# Design review: an antibody Fv against ribonuclease P protein

This site asks a binder to pair with several charged side chains while covering the hydrophobic ones between them. It lies mainly along the C-terminal helix of the ribonuclease P protein component from Carboxydothermus hydrogenoformans. Every structure and binding outcome here is computed, not measured.

Target: MNKCRFLSKNEEYRNIYQNGRSIASRYFVVYYLKNEDEKKLPSFGISVSKKIGKAVVRNRLRRRLKEALKRLCFEFLPGYDYVIIPRLSFKNDEFSVILEQLLYIIKLMKRSIDNA

Starting Fv: VH: QVQLVESGGGVVRPGRSLRLSCAASGFTLSSYAMNWVRQAPGKGLEWVAYIGYRLGITYYRDSVKGRFTISRDDSKNTLYLQMNSLRTEDTAVYYCARASSTLIVNNIVHFIFDVWGLGTTVTVSS VL: DIVMTQSPLSLSVTPGEPASISCRSSQSLEFGPGLSLLDWYLQKPGHSPQLLIYLSSNRASGVPDRFSGSGSGTEYTLKISRVEAEDVGVYYCMQDYLLSYTFGQGTKLEIK

Backbone model:
């Protein structure tokens, strides 16, 4: 069973922030860093700003984003580690909208990697 | 002199296949994203397919997904469009177009189609 | 997909007079403040398309300054301050916001 991994350590986040590249859409910022194994499934971190809301709101958003990323795992390039950061303009009403917004930044990031 | 020249168009019946070629001269294809854009008789422009150059990631308009395949052979400086299961609505002049990139914000790449070929005509009729 | 709607679909202009072509999108094309992912192309009779304006308001190389673009959100305009005979053809707006490129249906410009 192929499963995408979620980052658990602060060092993993710091490494991606320091050594990765970033791209932003209206709704998300994504940091991405190529890892040593080009065949490895995508790894994801989620970072939700306190400006988004109270802890209950942030934790609900993290859960919904984690579910969305599990569903979209194979849309991401393998061999990269990612940190997904929702922006304040992020629309969190319907799950289909979350998927749509993520798909947009995935395409944008792939275009950048494939042509930079 | 930068140039794109398409070939391989023709008249075919529905359900058949054609392979279009686009020969590039005056620049190296391997440094550019490339596209196919079509124009039905008396109609407007319609984007068909995209291919990048570093990883070769492809995108297609929904109506051709699964039927058309864009590819590139950088050693021959040539872009291709394999068109399978052709339908009458695929009848058009097909252009290849070079995308020039500009970096706008936070590594976002914006493309303009700065070089267009002369076009090759595909007619699908029974 | 983002639907691009041009008006008028046909335009007949006396040489030396101005022309204005509108393009409306079904969704905002603004990526950020002052940054609209909207381009304009001209297809002259018997020719393949050529770029005129990119990112709403920037003239492509070699395009005369009588061409100008403006707009934001869902509404965009191409203006020609003084139409010349060489300006005949079909004008297309195109969006790149959703990375699947859609064109407007085209505006045919003719000389009276």

Numbering runs sequentially along each chain, not by an antibody scheme. Binder residues are marked heavy or light; all others are the target's. The parent is the best design so far.

## 1. Heavy Y53R/R54K/F111D, light D96N

Heavy Tyr53 and Arg54 hold the target's tail, Ile113 to Ala116. Heavy Phe111 rests against Arg111 and Asn115, while light Asp96 salt-bridges Arg111. The variant is a keeper, predicted to bind better, and becomes the parent.

Heavy Asp111 takes over the salt bridge, and light Asn96 makes no lasting contact. Heavy Arg53 hydrogen-bonds to the backbone from Asp114 to Ala116, and heavy Lys54 keeps hold of those two. Either the relocated charge or the added backbone bonds could explain the gain.

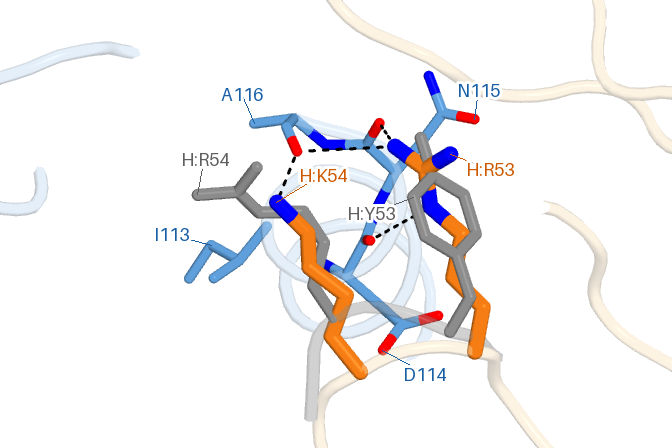
Heavy R54K/Y53R beside Ile113 to Ala116, with old side chains gray, new ones orange and target residues blue. The close-ups each come from a single predicted structure, whose polar contacts are dashed; a bond that most other predictions lack is treated as absent in the text.

## 2. Heavy R53Y/K54I/I57Y, light F31N

Heavy Arg53 and Lys54 bind the tail, heavy Ile57 touches Lys110 and Asp114, and light Phe31 covers Ser25, Tyr104 and Leu108. If tested, this variant should come out far behind the parent.

No reliable binding geometry emerges. Disturbing both the tail bonds and the aromatic packing is a plausible cause.

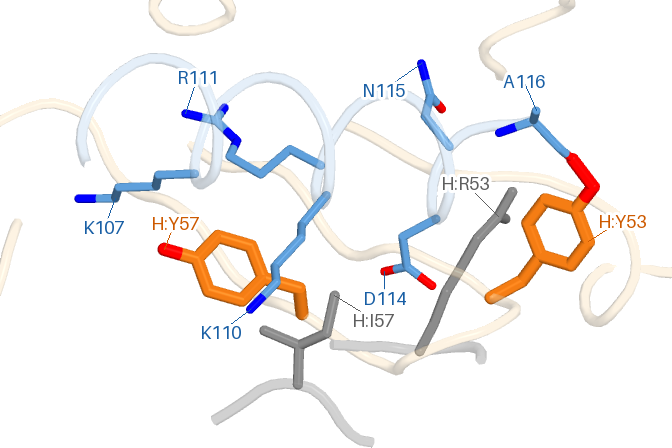
Heavy R53Y/I57Y with Lys107, Lys110, Arg111 and Asp114 to Ala116.

## 3. Heavy N106F/D111E

Heavy Asn106 grazes Ser22 to Ala24, and heavy Asp111 pairs with Arg111. The mutations are predicted to leave the Fv much less able to bind.

Heavy Glu111 keeps the bridge, but heavy Phe106 finds no stable partner, and neighbouring heavy Asn107 loses its bond to Ser112. The bulkier pair may unsettle the heavy CDR3 loop.

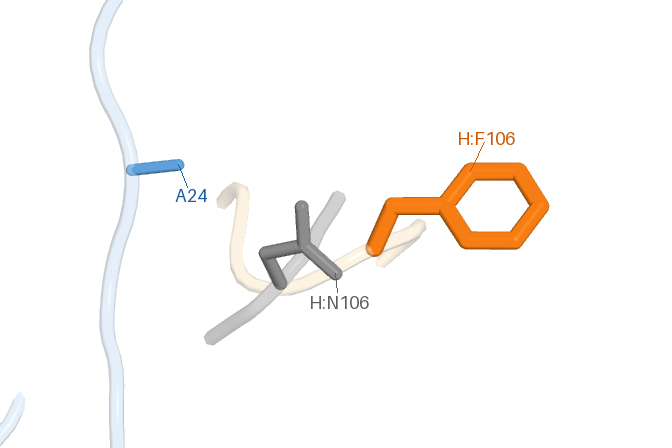
Heavy N106F beside Ala24.

## 4. Heavy D111E, light G32L

Heavy Asp111 bridges to Arg111, whereas light Gly32 has no persistent contact. These mutations are expected to render the Fv a far weaker binder.

The bridge survives and light Leu32 adds no contact. Heavy Leu55 loses Ile113, and heavy Val109 loses Asn115. Replacing glycine may restrict the light CDR1 backbone, but the contacts do not explain so large a fall.

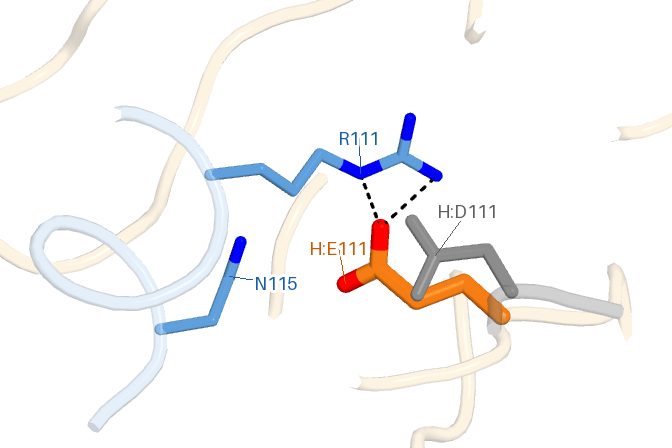
Heavy D111E with Arg111 and Asn115.

## 5. Heavy L55R/D111Y, light F31D/Y101E

Heavy Leu55 lies against Ile113 and Asp114, and light Phe31 against Ser25, Tyr104 and Leu108. Heavy Asp111 and light Tyr101 both engage Arg111. With the mutations in place, predicted binding is about the same, and the parent stays.

The pose shifts. Light Glu101 now salt-bridges Arg111, with heavy Tyr111 packed against that arginine, suggesting that either chain can supply the acid. Light Asp31 hydrogen-bonds to Tyr104 and the Arg26 backbone. Heavy Arg55 bonds to Tyr80 but approaches the like-charged Lys34, and heavy Arg53 loses its bonds to the tail backbone. Gains and losses may cancel.

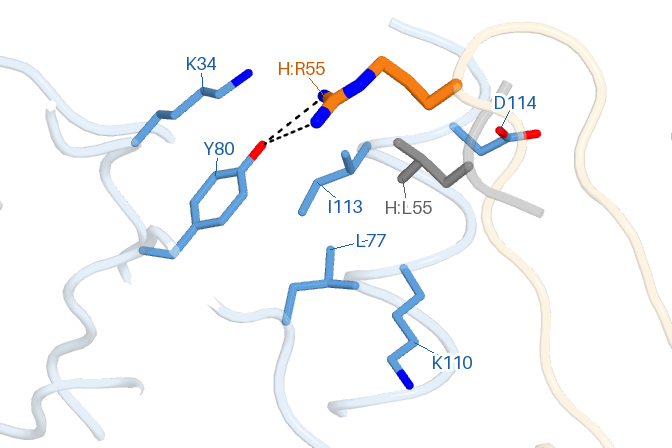
Heavy L55R among Lys34, Leu77, Tyr80, Lys110, Ile113 and Asp114.

## 6. Heavy L103F/I108L, light E30R/Y101R

Heavy Leu103 skims Asn115, and heavy Ile108 contacts Ile23 and Leu108. Light Glu30 just reaches Arg26, and light Tyr101 hydrogen-bonds to Arg111. This variant is one to drop, with far worse predicted binding.

Its placement is uncertain. New arginines near Arg26 and Arg111 would probably be repelled.

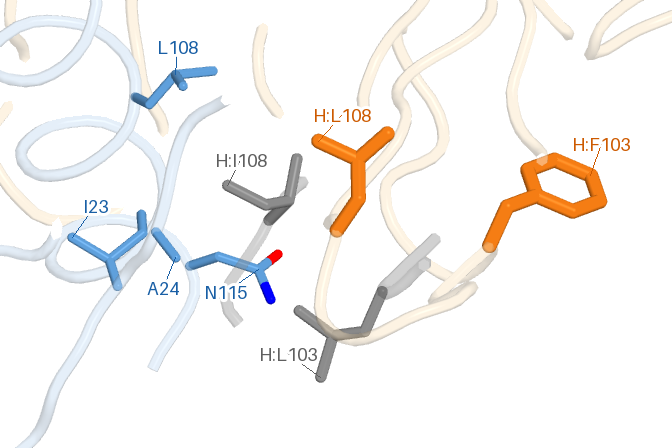
Heavy I108L/L103F, overlaid on the parent's pose, with Ile23, Ala24, Leu108 and Asn115.

## 7. Heavy L55F/I57T, light L37Q/Y97F

Heavy Leu55 and Ile57 together cover Lys110, Ile113 and Asp114. Light Tyr97 engages Tyr104, while light Leu37 has no regular partner. In a test, the variant would be expected to trail the parent badly.

No dependable complex is obtained. A rigid ring and a small polar residue may fit the helix poorly where two aliphatic chains sat, though the light mutations could also contribute.

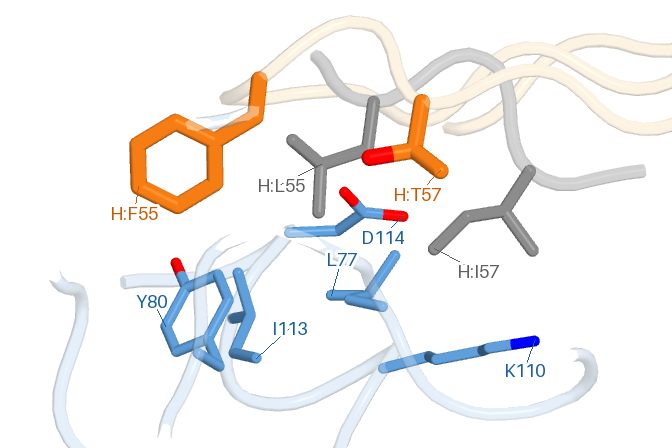
Heavy L55F/I57T with Leu77, Tyr80, Lys110, Ile113 and Asp114.

## 8. Heavy I108V/H110I, light L37E/L99T

Heavy Ile108 touches Ile23 and Leu108, and light Leu99 spans Lys107, Leu108 and Arg111. Heavy His110 and light Leu37 lack lasting contacts. The mutations are predicted to leave the Fv far less able to bind.

Heavy Val108 keeps both partners, heavy Ile110 brushes Arg111, and light Glu37 hydrogen-bonds to Tyr104. Light Thr99 reaches only Lys107, so lost hydrophobic cover at the centre is a likely cost.

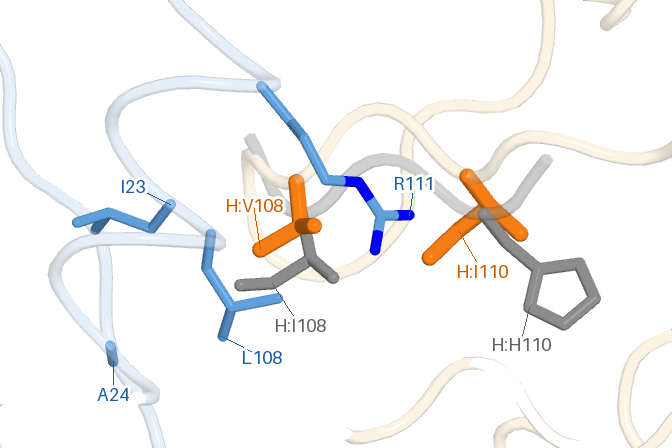
Heavy I108V/H110I with Ile23, Ala24, Leu108 and Arg111.

## 9. Heavy D111E, light Y97W

Heavy Asp111 pairs with Arg111; light Tyr97 holds Tyr104 through packing and a backbone hydrogen bond. As modelled, the mutations render the Fv much less potent at binding.

The variant cannot be placed with confidence, so contacts offer no explanation and neither mutation can be singled out.

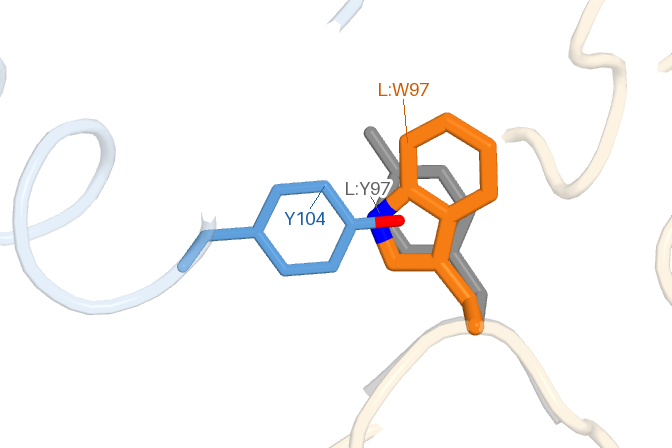
Light Y97W, overlaid on the parent's pose, beside Tyr104.

## 10. Light F31V/Y97W

Light Phe31 and Tyr97 both lean on Tyr104, the former also on Ser25 and Leu108. With these mutations in place, predicted binding is far weaker than the parent's.

Neither new residue holds a contact, and heavy Ile108 loses Ile23. Changing both rings together appears to loosen the light chain's grip around Tyr104.

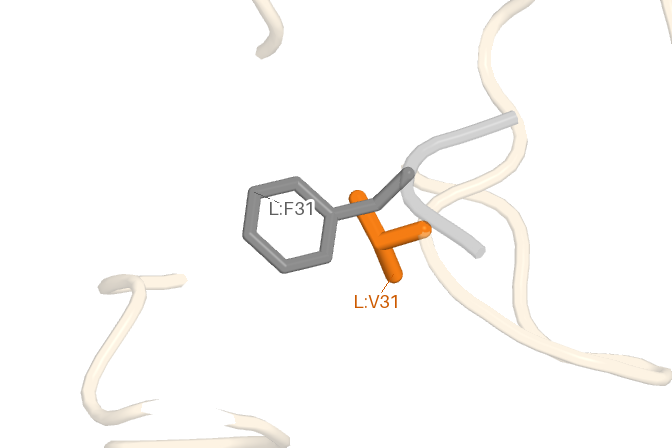
Light F31V, with the parent overlaid on the new pose and no target residue near enough to draw.

## 11. Heavy N106F/D111Q, light F31V/Y97F

Heavy Asn106 skirts Ser22 to Ala24, heavy Asp111 bridges to Arg111, and light Phe31 and Tyr97 meet Tyr104. The variant is dropped, as its computed binding is much worse.

No trustworthy pose results. Glutamine removes Arg111's countercharge and valine shortens the reach toward Tyr104, and both may matter.

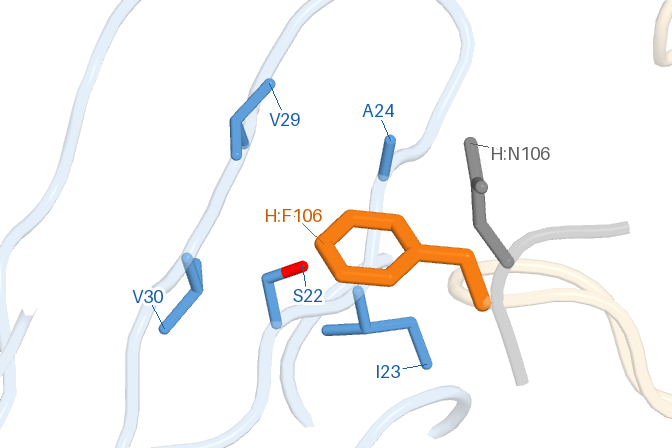
Heavy N106F, overlaid on the parent's pose, with Ser22 to Ala24, Val29 and Val30.

## 12. Heavy N106I/I108V/D111Q, light Y101D

Heavy Asn106 grazes Ser22 to Ala24, and heavy Ile108 sits on Ile23 and Leu108. Heavy Asp111 and light Tyr101 share Arg111. If tested, this variant should fall far behind the parent.

Light Asp101 salt-bridges Arg111, and heavy Gln111 hydrogen-bonds to it and Asn115. However, heavy Ile106 remains marginal and heavy Val108 loses its packing. Pairing Arg111 is apparently not sufficient.

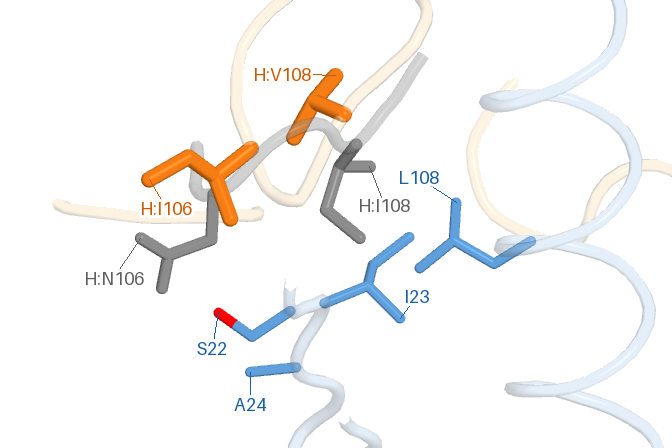
Heavy N106I/I108V with Ser22 to Ala24 and Leu108.

## 13. Heavy G52S/D111E

Heavy Gly52 scarcely meets Asp114, and heavy Asp111 pairs with Arg111. The mutations are predicted to leave the Fv about as able to bind, and are not carried forward.

Heavy Ser52 hydrogen-bonds to Asp114. Heavy Glu111 keeps the bridge, lies along Arg111 and bonds to Asn115. Glutamate is therefore tolerable here: either serine offsets a cost, or the earlier losses owe more to the accompanying mutations.

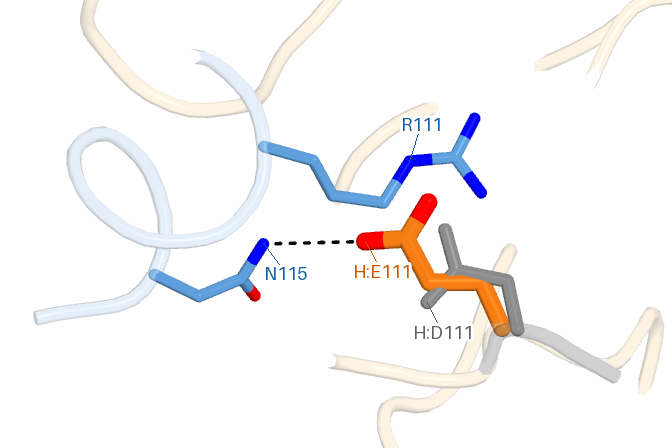
Heavy D111E beside Arg111 and Asn115.

## 14. Heavy I57Y, light F31T

Heavy Ile57 touches Lys110 and Asp114; light Phe31 covers Ser25, Tyr104 and Leu108. The mutations are expected to render binding far less potent.

Heavy Tyr57 retains both partners, whereas light Thr31 disengages, making it the likelier cause. Unlike the aspartate in trial 5, threonine supplies no hydrogen bonds to replace the ring's packing.

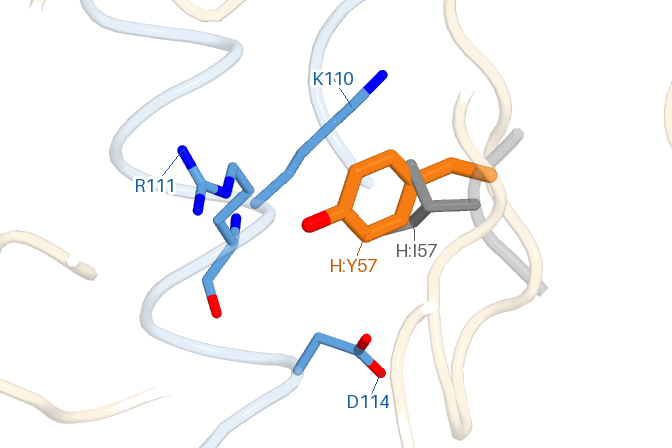
Heavy I57Y with Lys110, Arg111 and Asp114.

## 15. Heavy K54F/L103Y/D111E, light Y101M

Heavy Lys54 holds Asp114 and Ala116, heavy Leu103 brushes Asn115, and heavy Asp111 and light Tyr101 bind Arg111. With these mutations in place, modelled binding is much weaker than the parent's.

The geometry is unresolved. Removing a positive charge near Asp114 and a hydroxyl near Arg111 may leave both less well satisfied.

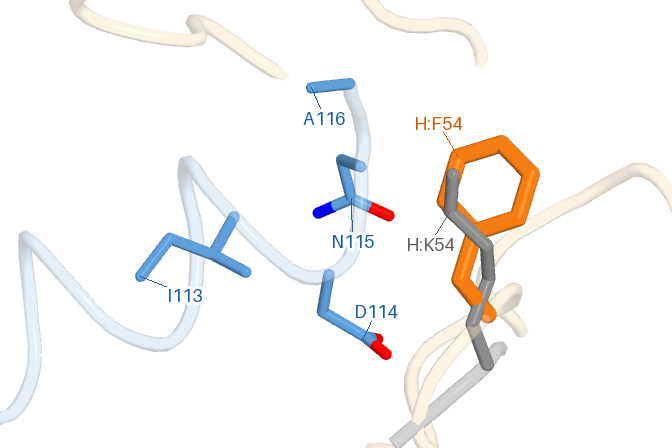
Heavy K54F beside Ile113 to Ala116.

## 16. Light L37E/Y97W

Light Leu37 has no lasting contact, and light Tyr97 engages Tyr104. The variant is a keeper, predicted to bind better than the parent.

Light Glu37 salt-bridges Lys107 and both touches and hydrogen-bonds to Tyr104. Light Trp97 spreads across Glu100, Gln101 and Tyr104, bonding to the Glu100 backbone. These gains seem to outweigh heavy Arg53's lost bonds to the tail backbone. Each mutation appeared earlier in losing combinations, so they may cooperate around Tyr104, although neither is tested alone.

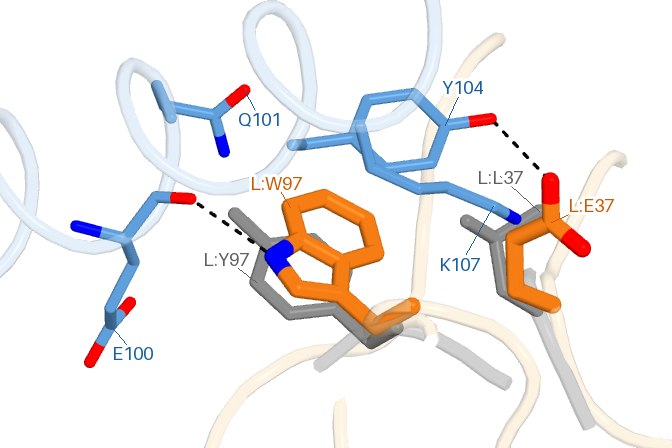
Light Y97W/L37E, with the parent overlaid on the new pose, beside Glu100, Gln101, Tyr104 and Lys107.

## The resulting design

The trial 16 variant is the best overall, carrying heavy Y53R/R54K/F111D and light L37E/D96N/Y97W. It is predicted to bind far better than the starting Fv, through a confidently modelled interface.

Final Fv: VH: QVQLVESGGGVVRPGRSLRLSCAASGFTLSSYAMNWVRQAPGKGLEWVAYIGRKLGITYYRDSVKGRFTISRDDSKNTLYLQMNSLRTEDTAVYYCARASSTLIVNNIVHDIFDVWGLGTTVTVSS VL: DIVMTQSPLSLSVTPGEPASISCRSSQSLEFGPGLSELDWYLQKPGHSPQLLIYLSSNRASGVPDRFSGSGSGTEYTLKISRVEAEDVGVYYCMQNWLLSYTFGQGTKLEIK

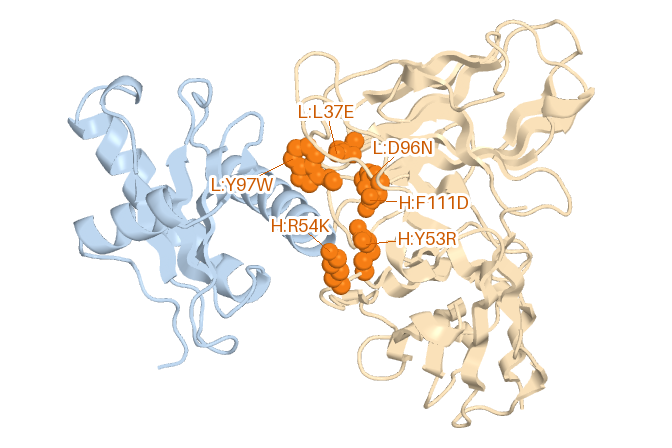
The final complex, with the target pale blue, the binder pale orange and side chains changed from the start as orange spheres.

## What this target wants

The predictions favor acids facing the target's basic residues: heavy Asp111 at Arg111, light Glu37 at Lys107 and light Glu30 at Arg26. Around Tyr104 they favor aromatic cover from light Phe31 and Trp97, the latter in company with light Glu37.

Aliphatic side chains complete the preferred fit, with light Leu99 on Lys107 and Arg111, heavy Ile108 on Leu108, heavy Leu55 on Ile113, and heavy Ile57 on Leu77 and Lys110. The backbone of heavy residues 53 to 55 holds Asp114, so that loop's shape looks worth preserving.

The predictions disfavor combinations that put arginines near Arg26 and Arg111, small neutral residues at light 31 or 99, or bulky hydrophobes at heavy 106, as well as those that replace heavy Ile108 with valine or leucine. Every trial changes several residues, so each single-position preference remains an inference.